A nanobody against the tyrosine phosphatase Wzb

An arginine on one of the target's helices marked this site, its charged side chain lying beside a patch of proline, leucine and tyrosine. The target was Wzb, a low molecular weight protein-tyrosine phosphatase from Exiguobacterium, and the binder was a 112-residue nanobody. The structures were all modeled, so every effect on binding described here is a prediction.

Target sequence: MSTRRVLFICTGNTCRSPMAMALLRSKVADQEFDVRSAGLRSMQGFDASENALQVLRERGIELEHYTQVFDDVLGRWSDIILTMTRQHKQEVGERYPELKERTFTLYEYVTGLERDINDPYGGSMNVYRQVRNELEPLVNRLVLKLTQNGNGRKTPDTRKLPKKQPKQTGE

Starting nanobody: EVQLVESGGGLVQAGGSLRLSCVASGIDAQYSEIAWYRQPPGNERDWVATILIDVATYADSVKGRFTVSRDNAKNTLYLQMNSLEPEDTATYYCWDWDSDIWGQGTLVTVSS

This is the structural model for those sequences.
Amino acid sequence: MSTRRVLFICTGNTCRSPMAMALLRSKVADQEFDVRSAGLRSMQGFDASENALQVLRERGIELEHYTQVFDDVLGRWSDIILTMTRQHKQEVGERYPELKERTFTLYEYVTGLERDINDPYGGSMNVYRQVRNELEPLVNRLVLKLTQNGNGRKTPDTRKLPKKQPKQTGE
Amino acid sequence: EVQLVESGGGLVQAGGSLRLSCVASGIDAQYSEIAWYRQPPGNERDWVATILIDVATYADSVKGRFTVSRDNAKNTLYLQMNSLEPEDTATYYCWDWDSDIWGQGTLVTVSS
């Protein structure tokens, strides 16, 4: 089984894409997935935002991250490119048309509908928590989709129904 | 601890409408994946709808008639059921994907 390569993209690679990367890494096996992130307008070698690191620590995740610049080498390395916004998706496809077919917004990939994840840059810890809280369910669905090769869906365990189950008298 | 409490069920005539509520505690429903399921009398539980953040999906049998919405201030999800048919008779449950917790259910009976 070959390692699957996932690349998250945002603008600066200091906030959204490092958080998404860290969340996914915490939920998948390293031997199965190689997860990276980069920025469309980043500089190489800077730390992630302190607020991004702090909200990850609230989930028990310690991230060591240095910013990367997105380029065609990193794009061709990836099996899938997941962008934080529709504008990011458009820009990747305009810069590198050959990458269009592997590039999706995170929302689109996991829900079928495009949405943007807002930039928390310059915001409070609470703004960063909101972005983390938005990313978590999307990453949970992403894990399911990546590991089940498609529309995999967690099936509820019916054994956890309430002990006082409603009984409907059928007509 | 995660708890989900459904309400709003009752008896309604075919063609009528009901709105069910799912009040959540122990989670932030705004950022949760929560689904509605229903269990018709004598049958297995069927998926009805799911909301993930603000994206809703529906089973084919209810598409166009049912709508999921959310009131973040009340940490509550709603299932608006329109154009009800006798086949919609069931106990309706909400379910939280992360915790795998169910509510106790609310009974909907649609008379012909």
């Amino acid at each position: 089984m070959s390692t699957r390569r996932v690349l998250f993209i945002c603008t600066g690679n200091t906030c959204r894409s490092p958080m998404a990367m860290a969340l996914l890494r915490s939920k998948v096996a390293d031997q199965e997935f190689d997860v990276r992130s980069a920025g469309l307008r980043s500089m190489q070698g800077f730390d992630a935002s302190e607020n991004a690191l702090q909200v990850l620590r609230e989930r028990g995740i310690e991230l060591e991250h240095y910013t990367q610049v997105f380029d065609d080498v990193l794009g061709r390395w990836s099996d899938i490119i997941l962008t934080m916004t529709r504008q990011h998706k458009q820009e990747v496809g305009e810069r590198y048309p050959e990458l269009k077919e592997r590039t999706f917004t995170l929302y689109e990939y996991v829900t079928g509908l495009e949405r943007d994840i807002n930039d928390p840059y310059g915001g409070s810890m609470n703004v960063y928590r909101q972005v983390r809280n938005e990313l978590e369910p999307l990453v949970n669905r992403l894990v399911l989709k990546l590991t089940q090769n498609g529309n995999g869906r967690k099936t509820p365990d019916t054994r956890k129904l309430p002990k006082k189950q409603p009984k409907q008298t059928g007509e | 601890e995660v708890q989900l409490v459904e309400s709003g069920g009752g008896l309604v005539q075919a063609g009528g409408s009901l709105r069910l509520s799912c009040v959540a505690s122990g989670i932030d429903a705004q950022y949760s994946e929560i689904a509605w399921y229903r269990q018709p009398p004598g049958n297995e539980r069927d998926w009805v709808a799911t909301i993930l953040i603000d994206v809703a999906t529906y089973a084919d049998s209810v598409k166009g008639r049912f709508t999921v919405s959310r009131d973040n201030a009340k940490n509550t999800l709603y299932l608006q059921m329109n154009s009800l048919e006798p086949e919609d008779t069931a106990t309706y449950y909400c379910w939280d994907w992360d915790s795998d917790i169910w509510g106790q259910g609310t009974l909907v009976t649609v008379s012909s």

Numbering runs sequentially along each chain, without an antibody scheme. At the start, the arginine, target Arg141, formed a salt bridge with Glu33 in the nanobody's CDR1. CDR2 covered the neighboring patch, while CDR3 and framework residues met the target's C-terminal segment around Pro156. Each mutant was compared with the parent, meaning the best design up to that point.

The first mutation, L52K, replaced a CDR2 leucine that rested against target Pro137. Predicted affinity decreased sharply, and the mutant could not be placed on the target with confidence. A lysine here would probably bring positive charge close to Arg141 while offering the proline a poorer nonpolar partner.

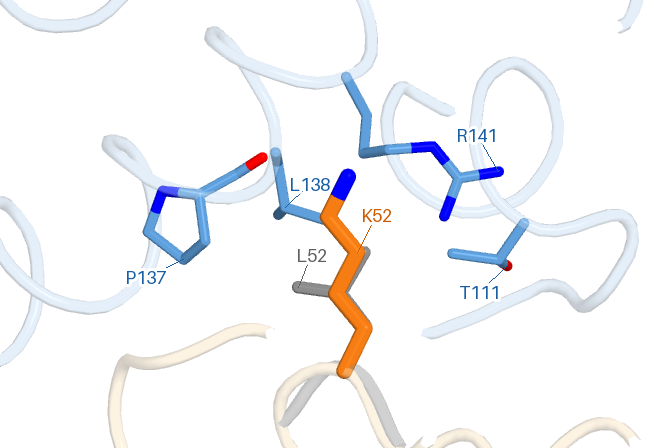
L52K overlaid on the parent's pose near target Pro137 and Arg141, with the old side chain gray, the new one orange and target residues blue. The close-ups each come from a single predicted structure, whose polar contacts are dashed; the discussion ignores those that don't recur across predictions.

T50I changed a CDR2 threonine that hydrogen-bonded to target Arg153. It was predicted to diminish binding greatly, and no reliable pose emerged. Isoleucine branches like threonine but has no hydroxyl, so it may have left the arginine facing a group unable to accept a hydrogen bond.

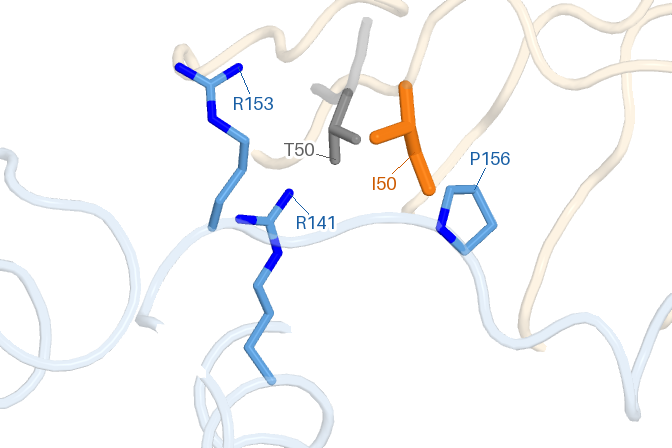
T50I with target Arg141, Arg153 and Pro156.

In CDR1, Tyr31 lay against target Asn133 and Glu134. With Y31I, predicted affinity was far lower and the binding geometry uncertain. A short, branched side chain presumably could not reproduce the tyrosine's broad contact with these polar helix residues.

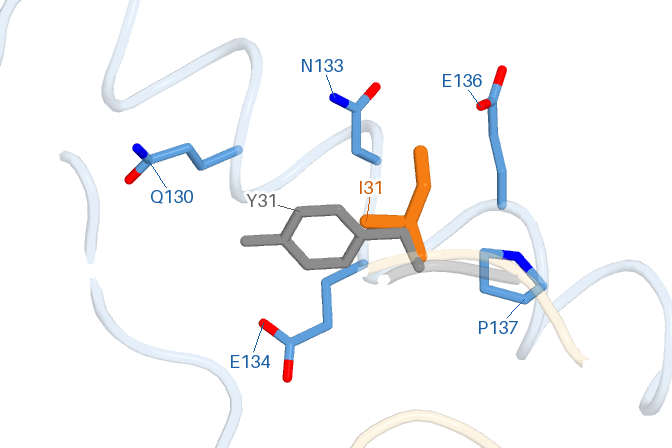
Y31I superposed on the parent's pose, near target Asn133 and Glu134.

Y31W+L52R+W95Y+D100E altered the same tyrosine and leucine along with CDR3 Trp95, which touched target Lys154 and Pro156, and Asp100, which sat near the like charge of target Asp157. The combination was expected to hurt badly and gave no trustworthy complex. Arg52 may have posed the same charge problem as lysine, but no single mutation could be blamed.

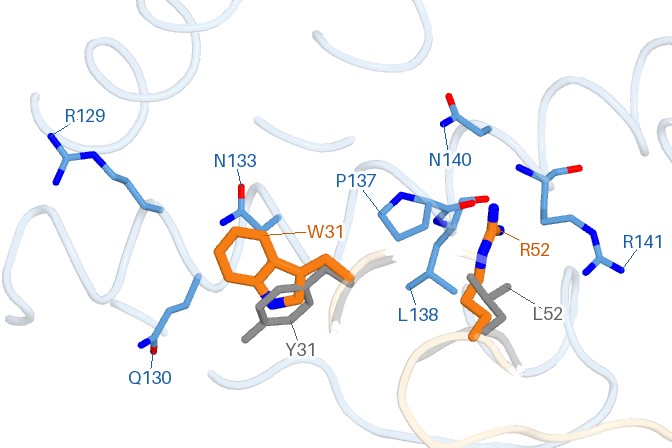
Y31W and L52R overlaid on the parent's pose, with target Asn133, Pro137 and Arg141.

W97F exchanged a CDR3 tryptophan that contacted target Asn140 and Lys154 and made a backbone hydrogen bond to the lysine. Predicted affinity increased, and this mutant became the parent. Phe97 kept only the Asn140 contact, but the pose shifted, bringing nanobody Leu52 onto target Thr111 and framework Trp102 onto target Pro162. The benefit may have come from that resettling more than from the ring itself.

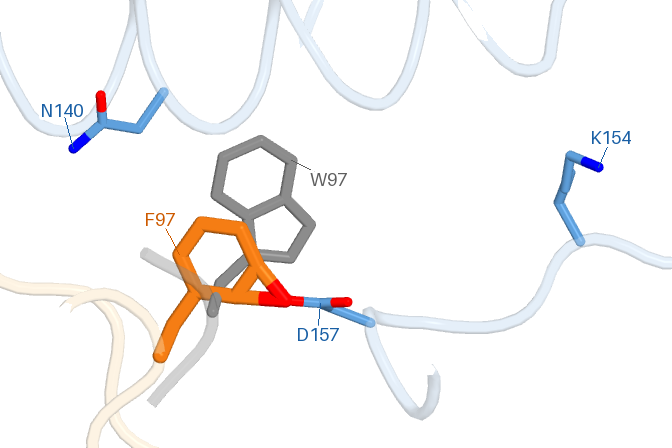
W97F beside target Asn140, Lys154 and Asp157.

Leu52 now touched target Thr111, Pro137, Leu138 and Arg141. L52Y left predicted affinity about unchanged, so the parent stayed. In a shifted pose, the tyrosine lay against target Thr111, Leu113 and Arg141. Nanobody Glu33 gained a salt bridge to target Arg153, and Asp28 and Glu44 picked up contacts, but Ile53 came away from target Tyr107, Pro137 and Leu138. Gains and losses apparently canceled.

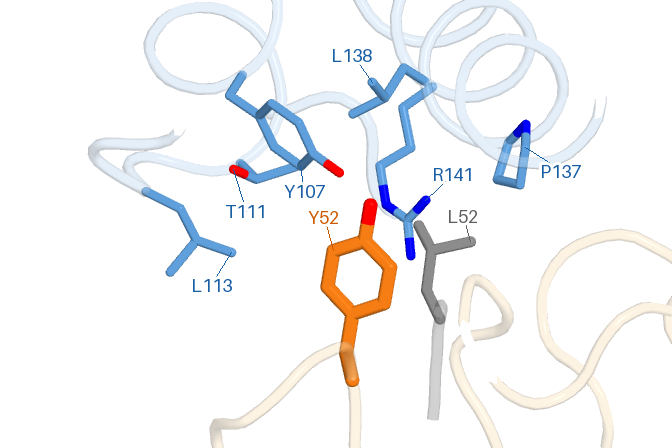
L52Y among target Thr111, Leu113, Pro137 and Arg141.

I53L+V55I+T57E+D98T involved CDR2 and CDR3. Ile53 had packed against target Tyr107, Glu134, Pro137 and Leu138, and Val55 against Thr111 and Leu113. Thr57 had no steady partner, and Asp98 hydrogen-bonded to target Asn140. The set was predicted to boost binding and was carried forward. Leu53 kept the same neighbors, Ile55 also reached target Tyr107 and Arg115, and Thr98 preserved the hydrogen bond, although Leu52 lost touch with Thr111. Glu57 formed salt bridges with target Arg141 and Arg153. Both the charge pairing and the wider packing could have helped, and their shares were not separated.

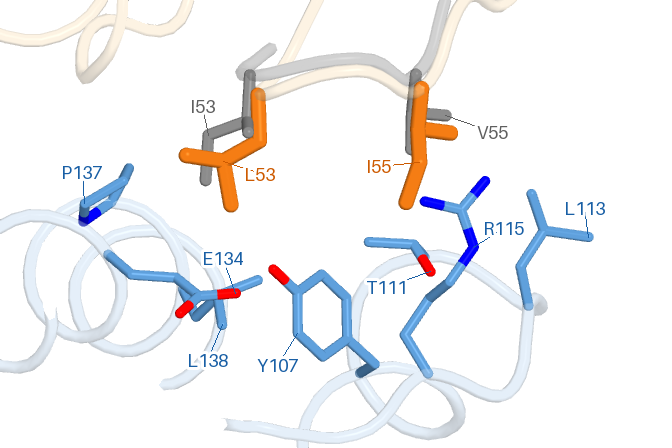
I53L and V55I with target Tyr107, Thr111, Leu113, Pro137 and Leu138.

I101A shortened a CDR3 residue that made no lasting contact with the target. Predicted affinity was essentially the same, and the mutation was not kept. Alanine found no partner either, as would suit a position outside the interface.

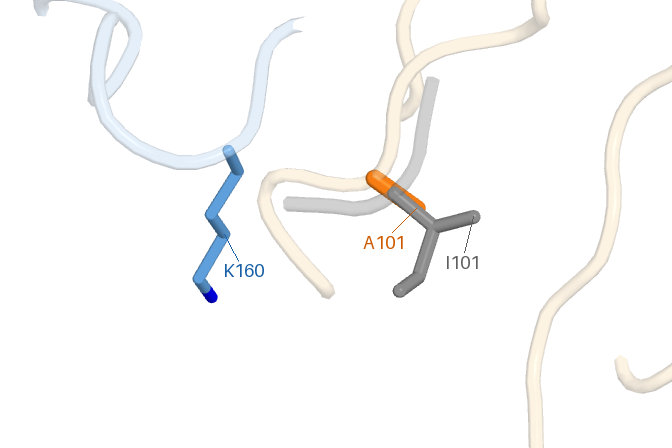
I101A and target Lys160.

L52F put an aromatic ring in place of the leucine, which in this parent touched target Pro137 and Arg141. Predicted affinity decreased. Phe52 reached Thr111 and Leu138 as well, but nanobody Ile55 lost target Tyr107, and Trp102 lost target Lys160. As with tyrosine, a ring here seemed to make its contacts at the expense of other residues, this time with a net cost.

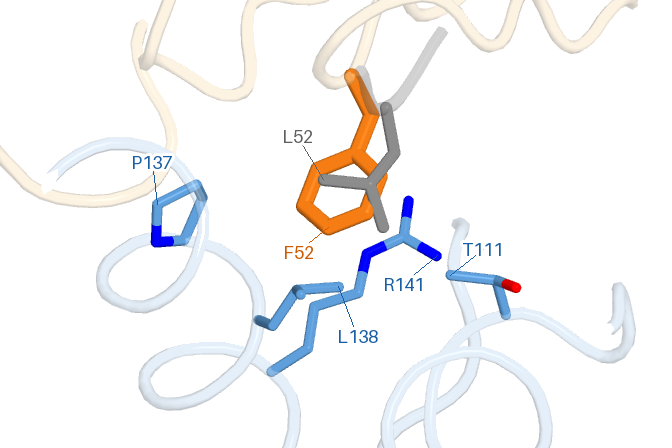
L52F against target Thr111, Pro137, Leu138 and Arg141.

F97W restored the original tryptophan. By now Phe97 packed on target Asn140, Leu144 and Lys154 and had the backbone hydrogen bond to Lys154. The reversal was expected neither to help nor to hurt appreciably, and phenylalanine stayed. Tryptophan made the same contacts, while the Thr98 hydrogen bond to target Asn140 and the Trp102 contact with target Lys160 disappeared. Phenylalanine's earlier advantage thus seemed to depend on the surrounding sequence.

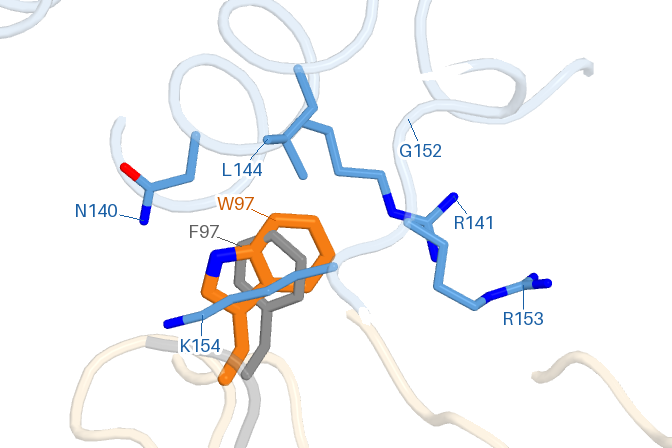
F97W with target Asn140, Leu144 and Lys154.

Y31G+L52F+S99F+I101F changed Tyr31, then resting on target Asn133, and Leu52, on Pro137 and Arg141, plus two CDR3 residues without steady contacts. Predicted affinity was much lower. Gly31 merely grazed the helix, Phe52 packed as it had alone, and neither CDR3 phenylalanine engaged the target. Nanobody Ile55 lost target Tyr107 and Thr111, and Trp47 lost target Arg153. Removing the tyrosine plausibly added to the cost of L52F, though the CDR3 mutations may also have contributed.

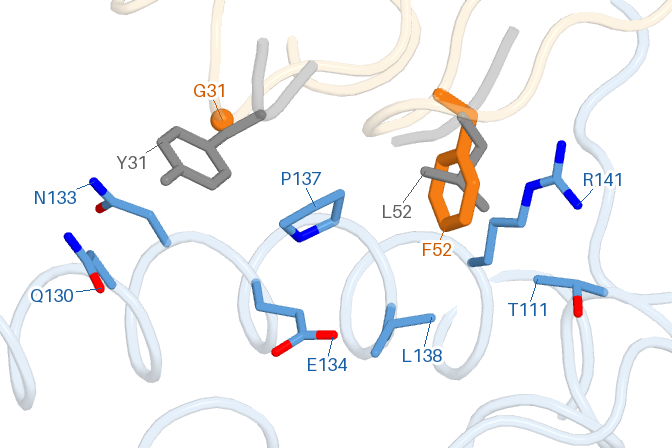
L52F and Y31G with target Thr111, Asn133, Pro137 and Arg141.

Y31R+E33Q+L52M+W95V replaced that tyrosine and leucine again, together with Glu33, the salt-bridge partner of target Arg141, and Trp95, which lay on target Lys154 and Pro156. It was predicted to diminish binding severely, with no dependable pose to inspect. Losing an acid and two aromatic rings at once could have weakened several parts of the interface.

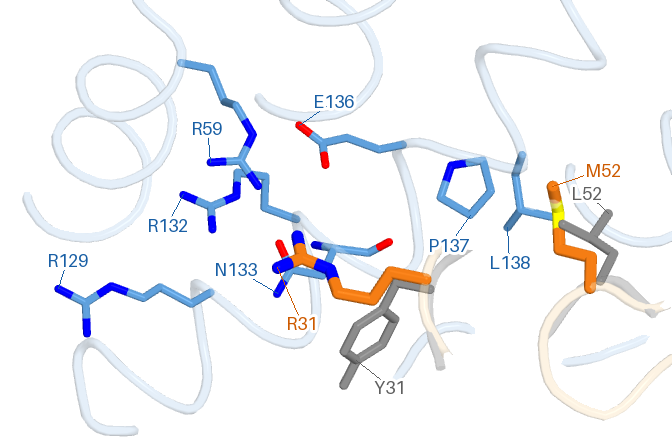
Y31R and L52M superposed on the parent's pose, near target Arg59, Asn133 and Pro137.

F97V swapped the ring that touched target Asn140, Leu144 and Lys154 for a small branched side chain. Predicted affinity was higher, making this the new parent. Val97 held only Lys154, through packing and the backbone hydrogen bond. Nanobody Trp95 gained target Thr155, while Trp102 lost Lys160. A backbone bond needs no ring, and less bulk may have let CDR3 sit better against the target's loop.

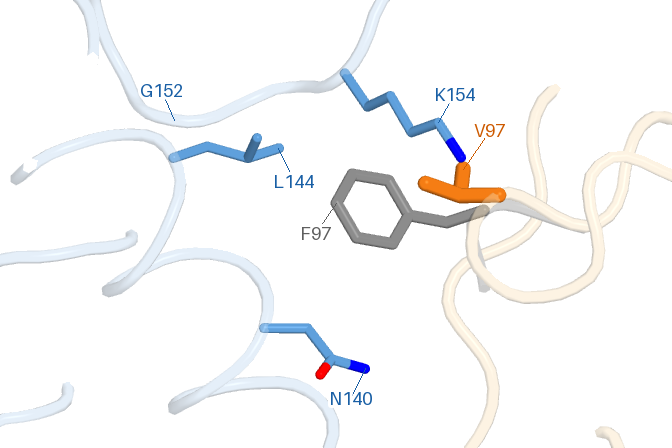
F97V near target Asn140, Leu144 and Lys154.

L53G removed the side chain lying among target Tyr107, Glu134, Pro137 and Leu138. Predicted affinity decreased steeply. Glycine made no steady contact, and a new one between nanobody Tyr31 and target Gln130 did not compensate. The mutation probably left the largely nonpolar patch unfilled and may also have loosened CDR2.

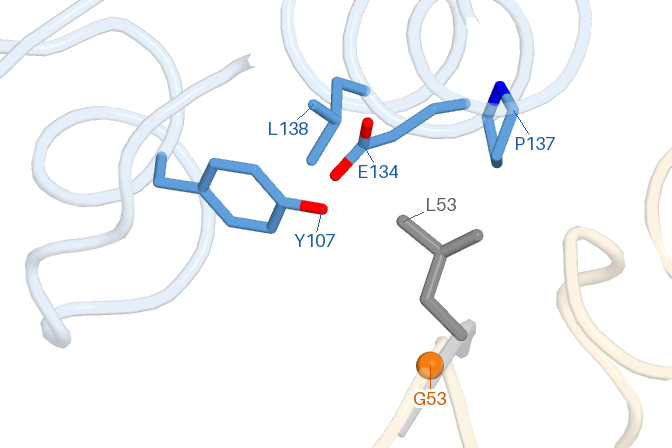
L53G with target Tyr107, Glu134, Pro137 and Leu138.

Y31E put an acid where the tyrosine had met target Asn133 and Glu134. It was expected to hurt binding and was dropped. Glu31 formed a salt bridge with target Arg59 and a hydrogen bond to Asn133, but it also sat close to target Glu136, and nanobody Glu33 stopped packing on Arg141. The polar gains apparently fell short of offsetting repulsion and the missing ring.

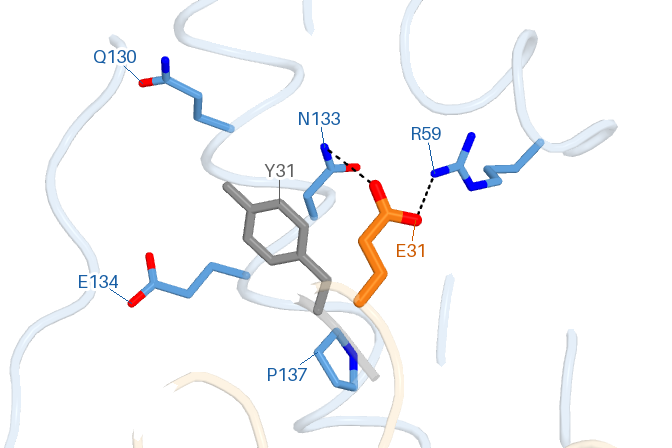
Y31E near target Arg59, Asn133 and Glu134.

Y31S replaced the same tyrosine, on target Asn133 and Glu134, with a small polar residue. Predicted affinity was far lower. Ser31 touched only target Glu136, and the pose moved, costing the Glu33 packing and Glu57 salt bridge with target Arg141, as well as the Val97 backbone bond to Lys154. These distant losses suggested that the tyrosine helped set the whole nanobody's orientation.

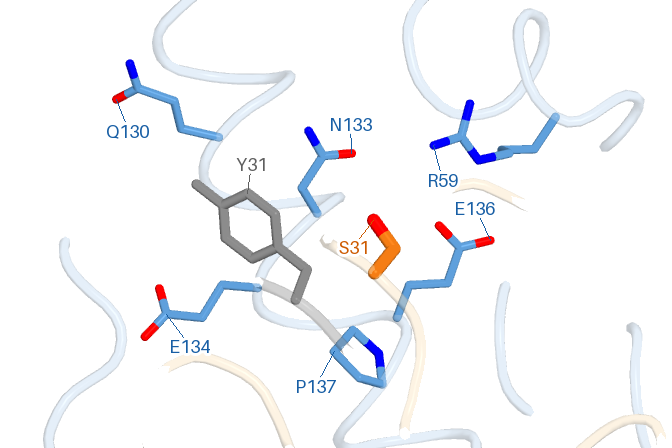
Y31S with target Asn133, Glu134 and Glu136.

The best design overall was the parent produced by F97V, which carried I53L+V55I+T57E+W97V+D98T relative to the start. Its predicted affinity was far higher than the starting nanobody's, and its interface was modeled with confidence.

Final nanobody: EVQLVESGGGLVQAGGSLRLSCVASGIDAQYSEIAWYRQPPGNERDWVATILLDIAEYADSVKGRFTVSRDNAKNTLYLQMNSLEPEDTATYYCWDVTSDIWGQGTLVTVSS

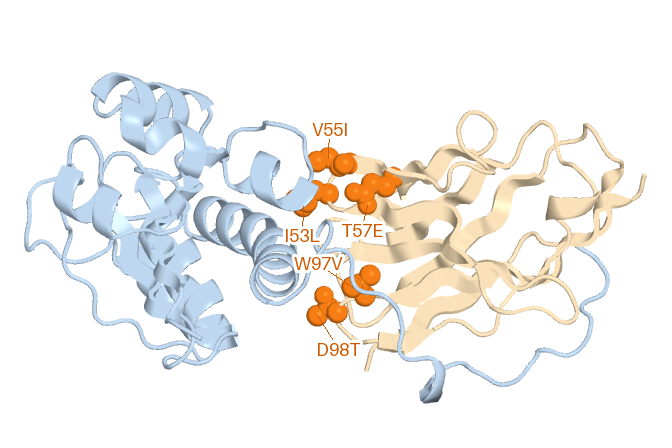
The final complex, with the target pale blue, the nanobody pale orange and side chains that differ from the start as orange spheres.

Taken together, the predictions favored aliphatic side chains on the target's Tyr107, Leu113, Pro137 and Leu138 patch, supplied by nanobody Leu52, Leu53 and Ile55, with polar partners for the arginines around it. Glu33 and Glu57 paired with target Arg141, Glu57 also with Arg153, and Asp54 with Arg115, while position 50 preferred threonine to isoleucine. On the helix at target Asn133 and Glu134, no replacement tried matched Tyr31. Along the C-terminal segment, the best model had Tyr37, Trp95 and Trp102 around target Pro156, and a compact Val97 bonding through its backbone to Lys154.

The predictions argued against positive charge at nanobody position 52, stripping the side chain from 53, or giving up the tyrosine at 31. Aromatic bulk at 52 or 97 offered no advantage over leucine and valine respectively, even when the larger residue touched more of the target.